Let's start with an arginine. It sits near the beginning of the target chain, on a helix, with a second arginine one turn further along and two lysines just before it. Together they make a strongly basic strip, and any binder that settles here has to answer that positive charge.

The target was an ArpU family transcriptional regulator from Lactobacillaceae, or possibly one domain of it. The binder was a small helical protein of 73 residues.

Target: MLYSDLNKKATRQKARQFLENDFQRIRRYASYENLISSPKLDGQPKSHNYSNPDNGFINHASNKEIQAIIIKAMSACTEDGPVILKQKYIGGELAYITYGKLNISSATYSRFLNQALLEFADCLYFLTKDFGDDCIDLRVKRR

Starting binder: MNPDDRELLAALEEDGYTVEQQNAILDRAADGQLADLIEDSSDEPELYRFAREQGFPDAVLEIFARVYRRANQ

In silico complex, binder last:
């Protein structure tokens, strides 16, 4: 019904790989951007935006900005999806600790996780569809 | 702990897995990929074959699939 136009298994796999690899790299670089913005750590100019006032075209989003959008997409999931995604991919928490805290079975956790991965991919595309080169589309359409 | 997960752990302990191995197997089972196999496999022999290839003990698959299918109703 929902997401019937998607190859759900392939979409979930792209979302897992993105959250395991690309998102972790984005988090690492976002933390570096915070270091550059700290006056105490160096005298370098703050991170700069390549925009000129008259340029008019979309600049590449910083890693900090993209990280915030990814977390927003996690937060938009239904059920316990936001908690599950954040504990797993931000907190690095093992599933059994999370589903123990949520008081649900491992099978229910798995169902919520699989639903959340689809919702995440869909929301992330919606939030980034107008970003040009920074658009993140993890959705895989059915043949 | 949910009673269904107690059953999973008991089956793993009976098969001789350490606590660390039990936790790793449950983490992998909960990862959603075992659920994908359950949903995608056309028959039980195919499901068991693919699950074994991914290192899931038969008792875990049997219990997890039963609980998963019940939860999806």
């Amino acid at each position: 019904m929902l997401y019937s136009d998607l190859n759900k298994k392939a979409t979930r796999q792209k979302a897992r790989q993105f959250l395991e690899n690309d998102f972790q790299r984005i988090r690492r670089y976002a933390s570096y951007e915070n270091l550059i913005s700290s006056p105490k750590l160096d005298g370098q100019p703050k991170s700069h935006n390549y925009s000129n006032p008259d340029n008019g075209f979309i600049n590449h989003a910083s890693n900090k900005e993209i990280q915030a959008i990814i977390i927003k997409a996690m937060s938009a999931c239904t059920e316990d999806g936001p908690v599950i995604l954040k504990q797993k991919y931000i907190g690095g928490e093992l599933a059994y600790i999370t589903y123990g805290k949520l008081n649900i079975s491992s099978a229910t956790y798995s169902r919520f996780l699989n639903q959340a991965l689809l919702e995440f991919a869909d929301c992330l595309y919606f939030l980034t569809k107008d970003f040009g080169d920074d658009c993140i589309d993890l959705r895989v359409k059915r043949r | 702990m949910n009673p269904d997960d107690r059953e999973l752990l008991a089956a793993l302990e009976e098969d001789g897995y350490t606590v660390e191995q039990q936790n790793a197997i449950l983490d992998r089972a909960a990862d959603g990929q075992l659920a994908d196999l359950i949903e995608d496999s056309s028959d039980e022999p195919e499901l068991y074959r693919f699950a074994r290839e991914q290192g899931f003990p038969d008792a875990v698959l049997e219990i997890f699939a039963r609980v998963y299918r019940r939860a999806n109703q």

The poses and effects described here were computed by a structure prediction model, and real binding may differ.

The arginine was the target's Arg12, with Arg16 after it and Lys8 and Lys9 before it. In the starting model, binder Asp36 formed salt bridges with both arginines and a hydrogen bond with target Asn114, while binder Asp40 paired with Lys9. A second patch ran from target Ser105 to Asn114, small and polar at first, then more mixed. Binder Asp5, Phe64, Val67 and Tyr68 lay against it. Between the two patches, the end of binder helix 2 approached target Lys88, Ala95, Tyr96, Tyr99 and Tyr109.

Each mutant was compared with the baseline, the best design up to that point. A mutation was carried forward only if it ranked above that baseline.

## D31E

Asp31 sat near the end of binder helix 2, where it formed a salt bridge with target Lys88. The mutation D31E kept the negative charge and lengthened the side chain by one carbon. It was predicted to be tolerated, with computed binding about level with the baseline, which stayed as it was. Glu31 formed the same salt bridge with Lys88. Keeping the charge probably mattered more here than the small change in length.

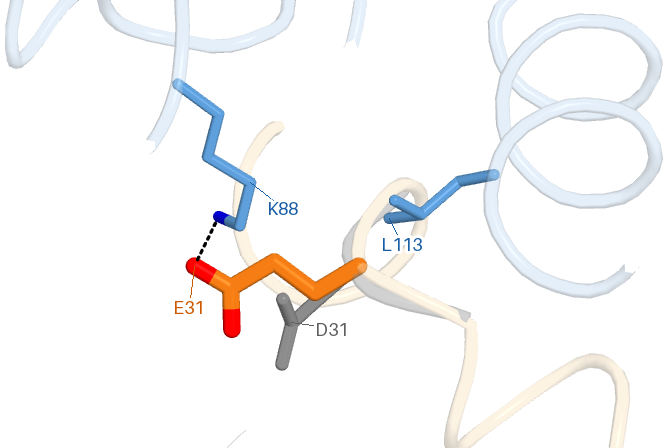
Close-up of D31E, with the old side chain in gray, the new one in orange, and target residues Lys88 and Leu113 in blue. Throughout, dashed lines are the polar contacts of just the one model drawn; the text counts only contacts that most of the models share.

## G32S

Next door, Gly32 lay in the loop after helix 2. Having no side chain, it worked through its backbone, which hydrogen-bonded to target Ser110 and Asn114. G32S added a small polar side chain at that spot. Predicted affinity was much lower than the baseline's. The model no longer settled on a reliable placement for the binder, so there were no new contacts to read. One likely reason is size: where a backbone runs this close to the target, even a small side chain may be too much.

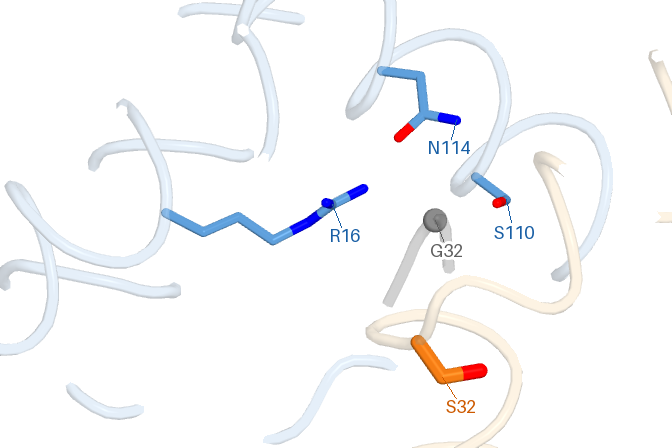
Close-up of G32S, laid onto the earlier design's pose, with target residues Arg16, Ser110 and Asn114.

## E39R

Glu39 was on binder helix 3, facing the basic strip but without a steady contact of its own. E39R swapped its negative charge for a positive one. The mutation was predicted to be severely damaging, and the modelled complex lost any dependable pose. With Arg12 nearby, the simplest inference is repulsion between like charges.

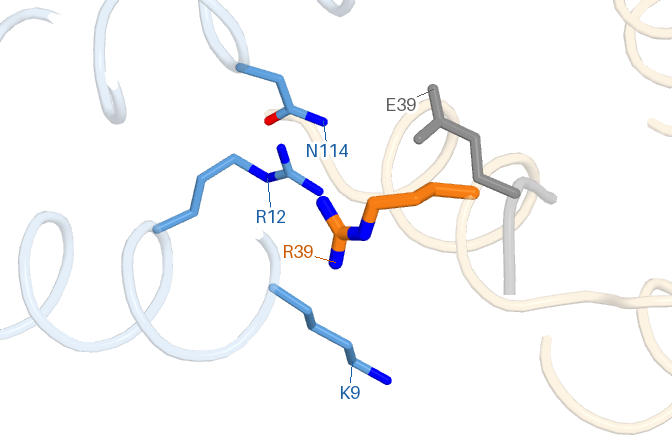
Close-up of E39R, laid onto the earlier design's pose, with target residues Lys9, Arg12 and Asn114.

## D40R

One residue along the same helix, Asp40 formed a salt bridge with target Lys9. D40R made the same kind of charge reversal, this time at a residue with a defined partner. Computed binding went down sharply, and again no trustworthy pose came out. An arginine here would have met a lysine where an aspartate had paired with it, so lost attraction and added repulsion probably both counted.

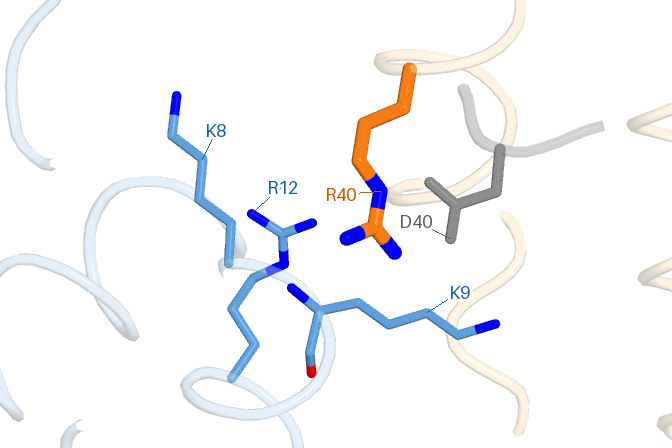
Close-up of D40R, laid onto the earlier design's pose, with target residues Lys8, Lys9 and Arg12.

## E39Y

Back at position 39, E39Y replaced the glutamate, still without a steady contact in the baseline, with a large aromatic residue. The mutation was predicted to weaken binding, though not as severely as E39R. Tyr39 made no lasting contact either. Elsewhere, binder Tyr68 gained a hydrogen bond to target Ser106, but Ala30 lost Tyr99, Gly32 lost its backbone bond to Ser110, and Phe64 lost Ala107. The likely cost was the negative charge near Arg12, which tyrosine's bulk did not replace.

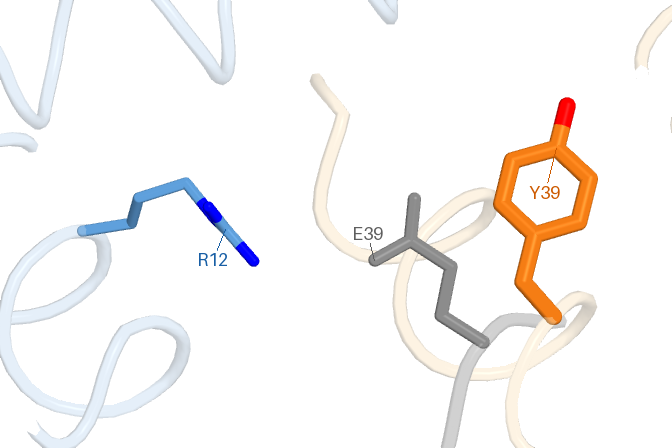
Close-up of E39Y, with target residue Arg12.

## E39Q

E39Q was the more delicate test of the same residue. Glutamine is close to glutamate in size and shape but carries no charge. Predicted affinity was far lower than the baseline's. Gln39 had no steady partner on the target, and the one listed loss elsewhere was the contact between binder Ala30 and target Tyr99. Since size barely changed, the missing charge is the natural suspect, perhaps acting on the basic strip at a distance, without direct contact.

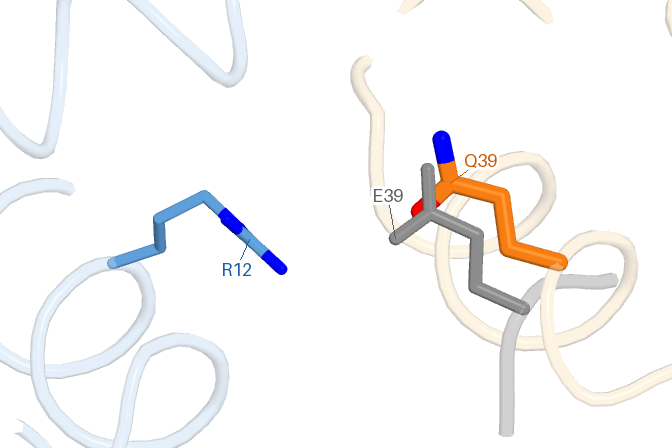
Close-up of E39Q, with target residue Arg12.

## G32T

The loop glycine came up again with G32T. Gly32 still offered its backbone to target Ser110 and Asn114, and threonine would add a branched side chain, bulkier than serine's. The mutation was predicted to be strongly damaging. As with serine, the model gave no placement worth trusting. Both results fit the idea that this position has little room for a side chain.

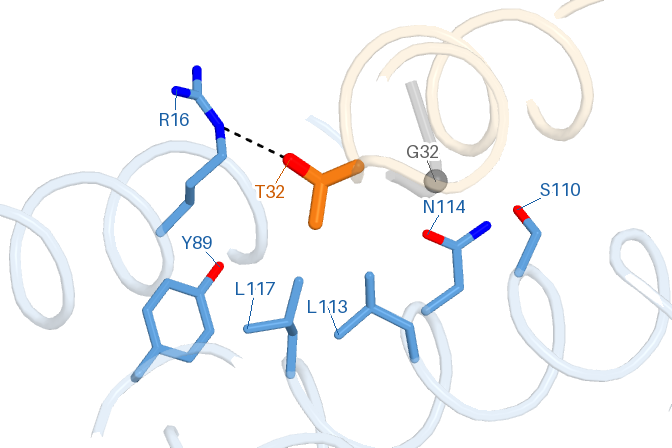
Close-up of G32T, with target residues Arg16, Tyr89, Ser110, Leu113, Asn114 and Leu117.

## F64Y

Phe64, on binder helix 5, rested its ring against target Ser106 and Ala107. F64Y kept the ring and added one hydroxyl group. Computed binding went down. Tyr64 kept only slight contact with Ser106, Ala107 and Ser110. Around it, the backbones of binder Asp31 and Gly32 picked up hydrogen bonds to target Arg16, while Gly32 lost Ser110 and Ala30 lost Tyr99. The added polar group probably suited this nonpolar contact poorly.

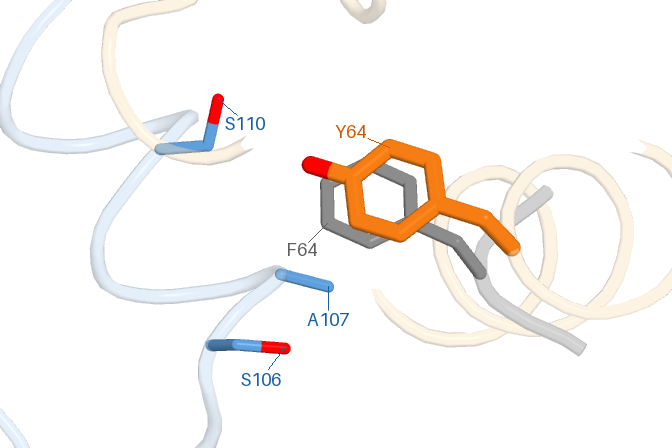
Close-up of F64Y, with target residues Ser106, Ala107 and Ser110.

## E39I

A fourth residue was tried at position 39, where glutamate still had no steady target contact. E39I brought in a branched, purely nonpolar side chain. This mutation, too, was predicted to weaken binding by a wide margin, and no reliable pose emerged. Like the other replacements there, isoleucine removed the negative charge, and a greasy side chain has little to offer a basic surface.

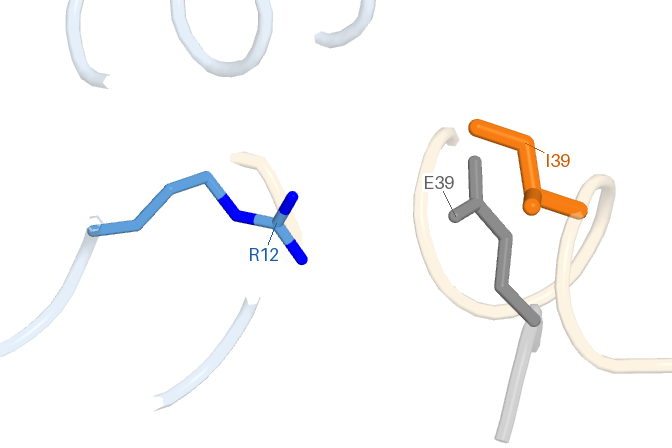
Close-up of E39I, with target residue Arg12.

## A35L

Ala35 also sat on helix 3, but on the side facing target Ser110 and Asn114, which it only grazed. A35L put a much larger nonpolar side chain there. The mutation was predicted to be advantageous, and A35L was carried into the baseline.

Leu35 lay against Ser110 and Arg111. Other contacts shifted with it: the backbone of binder Ala29 hydrogen-bonded to Ser110, and Glu39 now formed a salt bridge with Arg12. In exchange, Asp27 lost its bond to the backbone of Ala95, Ala30 lost Tyr99, and Tyr68 lost Ala107. The gain probably came from leucine covering more surface than alanine could, perhaps helped by those shifts.

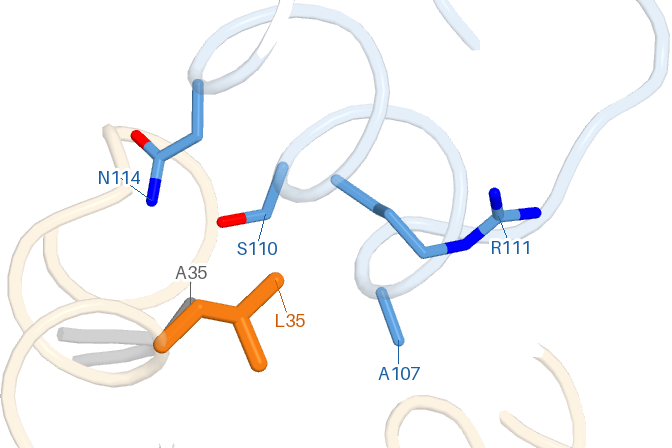
Close-up of A35L, with target residues Ala107, Ser110, Arg111 and Asn114.

## D31Y

With leucine at 35, position 31 was revisited. Asp31 still held its salt bridge with target Lys88, and D31Y replaced the acid with a large, uncharged aromatic. Predicted affinity was far lower than the new baseline's, and the model found no dependable pose. Glutamate had been tolerated here and tyrosine was not, which fits a need for negative charge opposite Lys88.

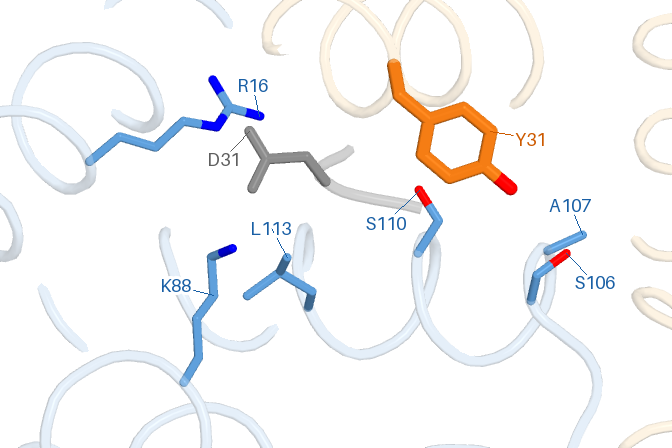
Close-up of D31Y, laid onto the earlier design's pose, with target residues Arg16, Lys88, Ser106, Ala107, Ser110 and Leu113.

## A30E

Ala30, just before that aspartate, touched target Tyr109 with its small side chain and hydrogen-bonded to Ser110 through its backbone. A30E introduced a longer, charged side chain. It was predicted to be highly damaging, and the pose could no longer be relied on. A small nonpolar residue had fitted against the tyrosine, and a bulky acid probably did not.

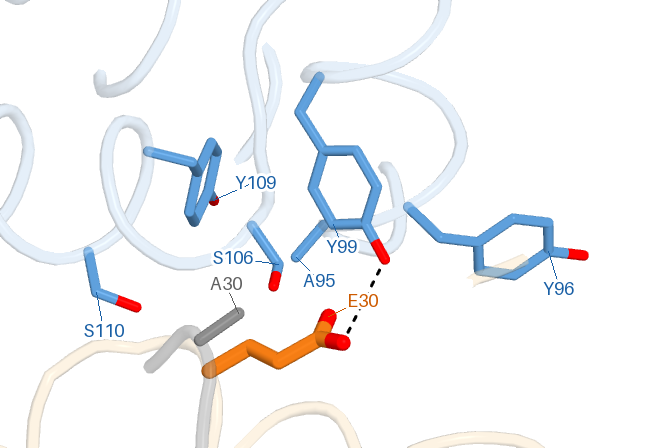
Close-up of A30E, with target residues Ala95, Tyr96, Tyr99, Ser106, Tyr109 and Ser110.

## V67Y

Val67, on helix 5, lay against target Ala107. V67Y exchanged this compact nonpolar residue for a large aromatic one. Computed binding dropped steeply. Tyr67 had only a light touch on Ser106, and the neighborhood rearranged. Binder Asp5 gained a hydrogen bond to Tyr99, Leu26 met Tyr96, and Asp27 met Leu94, but Asn2 and Asp5 both lost Ser105, and Asp5 lost its bond to the backbone of Ser106. Tyrosine was probably too large for the space valine had filled.

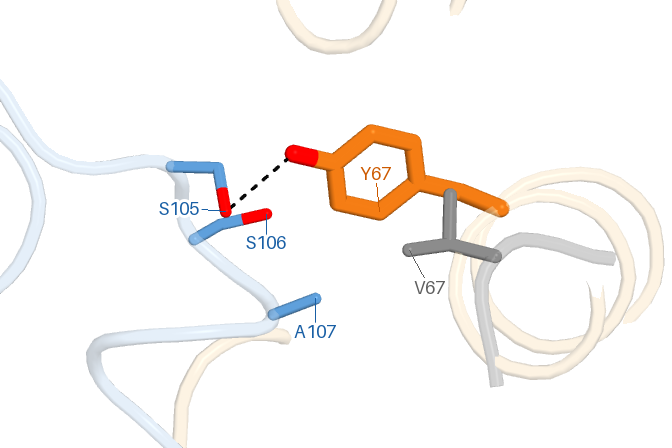
Close-up of V67Y, with the old binder laid onto the new pose and target residues Ser105, Ser106 and Ala107.

## L26Y

Leu26, on helix 2, was in contact with target Ser106 in the baseline. L26Y gave it a larger side chain, aromatic and partly polar. The mutation was predicted to weaken binding severely. Tyr26 no longer met Ser106 and had just a faint contact with target Tyr99. The extra size probably cost leucine's fit, although a single mutant cannot separate size from polarity.

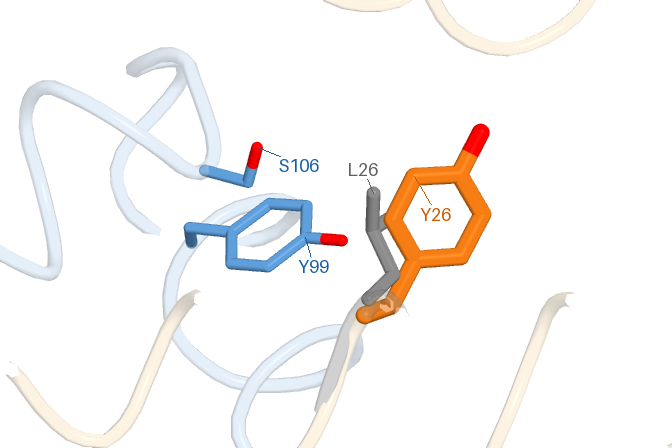
Close-up of L26Y, with target residues Tyr99 and Ser106.

## A71R

Near the end of helix 5, Ala71 rested against target Arg111. A71R placed a second arginine beside the first. Predicted affinity was much lower. Arg71 still touched Arg111, but now with like charges close together. Elsewhere, Asp27 regained its hydrogen bond to the backbone of Ala95 and Gln33 reached Arg16, while the backbone of Ala29 lost Ser110. Charge repulsion is the plainest explanation.

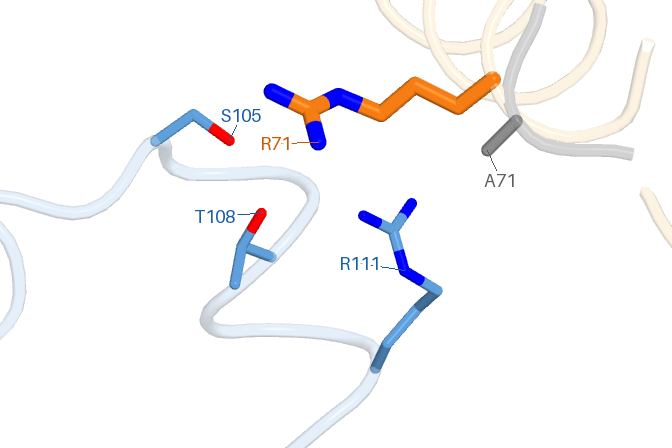
Close-up of A71R, with the old binder laid onto the new pose and target residues Ser105, Thr108 and Arg111.

## A30N

Position 30 returned with a smaller change. Ala30 still touched Tyr109 and used its backbone to bond Ser110. A30N added a side chain that was polar but uncharged, and shorter than glutamate's. Even so, the mutation was predicted to be strongly damaging, and no reliable pose was left to examine. Charge alone therefore cannot explain the trouble at this position. Added size and polarity, common to both mutants, are the likelier causes.

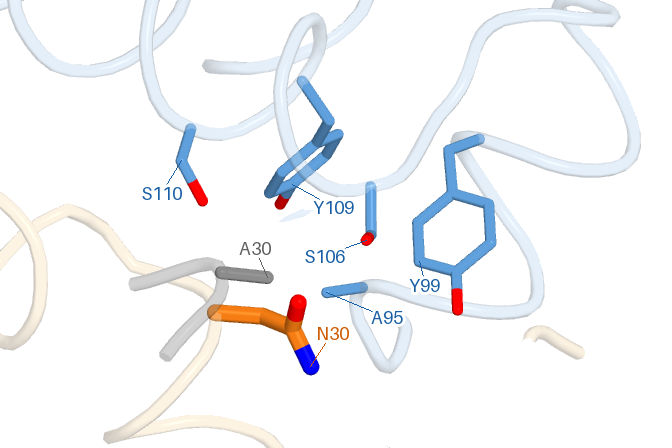
Close-up of A30N, with target residues Ala95, Tyr99, Ser106, Tyr109 and Ser110.

## F64A

Phe64 was still lying against target Ser106 and Ala107 when F64A cut the ring away and left a single methyl group. Computed binding fell a long way. Ala64 had no steady contact with the target. Binder Asn23 gained contact and a hydrogen bond with Tyr96, and Asp27 met Leu94, but Asp5 lost its packing against Ser105 and Ser106, and the backbone of Ala29 lost Ser110. Alanine was probably too small to fill the phenylalanine's place.

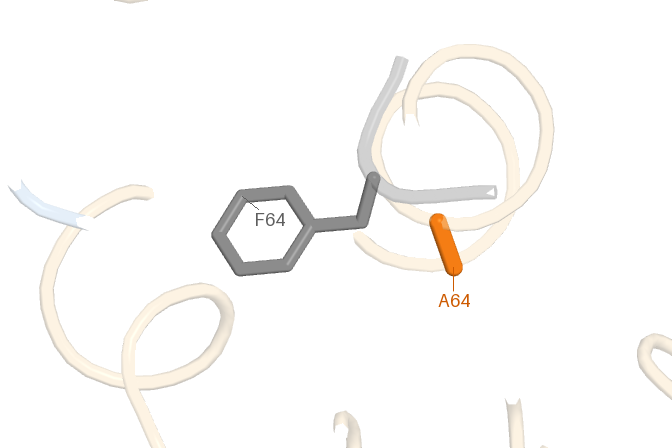
Close-up of F64A, with the old binder laid onto the new pose and no target residue close enough to be drawn.

## A71L

Position 71 was tested again, this time without charge. Ala71 touched target Arg111, and A71L offered it a larger nonpolar side chain. The mutation was predicted to weaken binding, less severely than arginine had. Leu71 reached both Thr108 and Arg111, so it had more target contact than alanine. The contacts do not explain the loss.

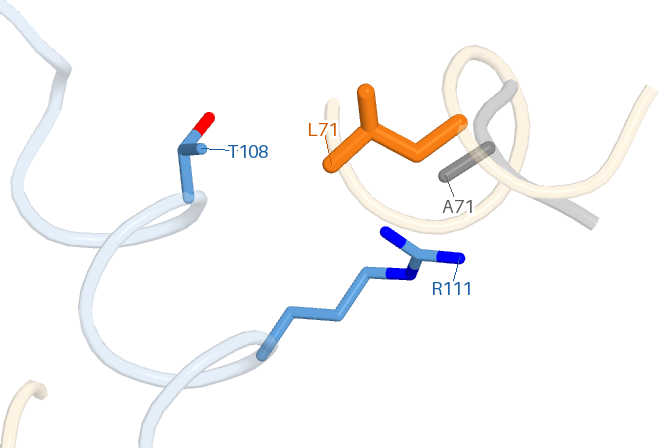
Close-up of A71L, with target residues Thr108 and Arg111.

## D27E

Asp27, on helix 2, had only a marginal contact with target Ala95 in the baseline. D27E kept the negative charge and added one carbon of reach. It was predicted to strengthen binding, and the mutation joined A35L in the baseline. Glu27 lay against Leu94 and Ala95, and its side chain hydrogen-bonded to the backbone of Ala95 and Tyr96. The extra length probably let the acid reach partners that aspartate had missed.

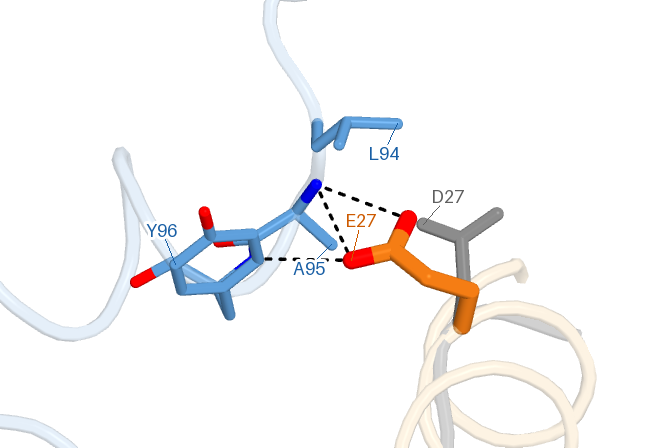
Close-up of D27E, with target residues Leu94, Ala95 and Tyr96.

## The final design

The best design overall was therefore the starting binder with A35L/D27E. Its predicted affinity was far higher than the starting design's, and its modelled interface was confident.

Final binder: MNPDDRELLAALEEDGYTVEQQNAILERAADGQLLDLIEDSSDEPELYRFAREQGFPDAVLEIFARVYRRANQ

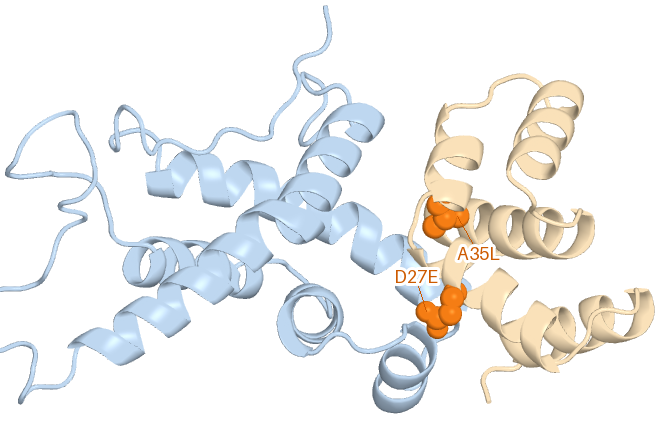
The whole final complex, with the target in pale blue, the binder in pale orange, and the side chains that differ from the start shown as orange spheres.

## What this target wants from a binder

Facing the basic strip, the predictions favored acids. Glu39 outperformed arginine, tyrosine, glutamine and isoleucine, even before it showed a salt bridge with Arg12. Asp40 opposite Lys9 did not survive a reversal to arginine. Asp36, which met Arg12, Arg16 and Asn114, was never varied, so its importance is inferred from contacts alone. Opposite Lys88, position 31 accepted aspartate or glutamate but not tyrosine.

At position 27, glutamate was favored over aspartate, with enough reach for the backbone of Ala95 and Tyr96.

Where the binder came closest, small was better. Position 32 favored glycine over serine and threonine, and position 30 favored alanine over glutamate and asparagine. Position 71 also favored alanine: arginine brought like charge to Arg111, and leucine did worse for reasons the contacts leave open.

Along Ser106 to Arg111, the predictions favored nonpolar side chains of the right size: phenylalanine at 64, over both tyrosine and alanine, and leucine at 35 over alanine. Valine at 67 and leucine at 26 each outperformed tyrosine, the only alternative tried at either position.

What to avoid, then, is positive charge near the lysines and arginines, added bulk at positions 30 and 32, and the assumption that more contact always means better predicted binding.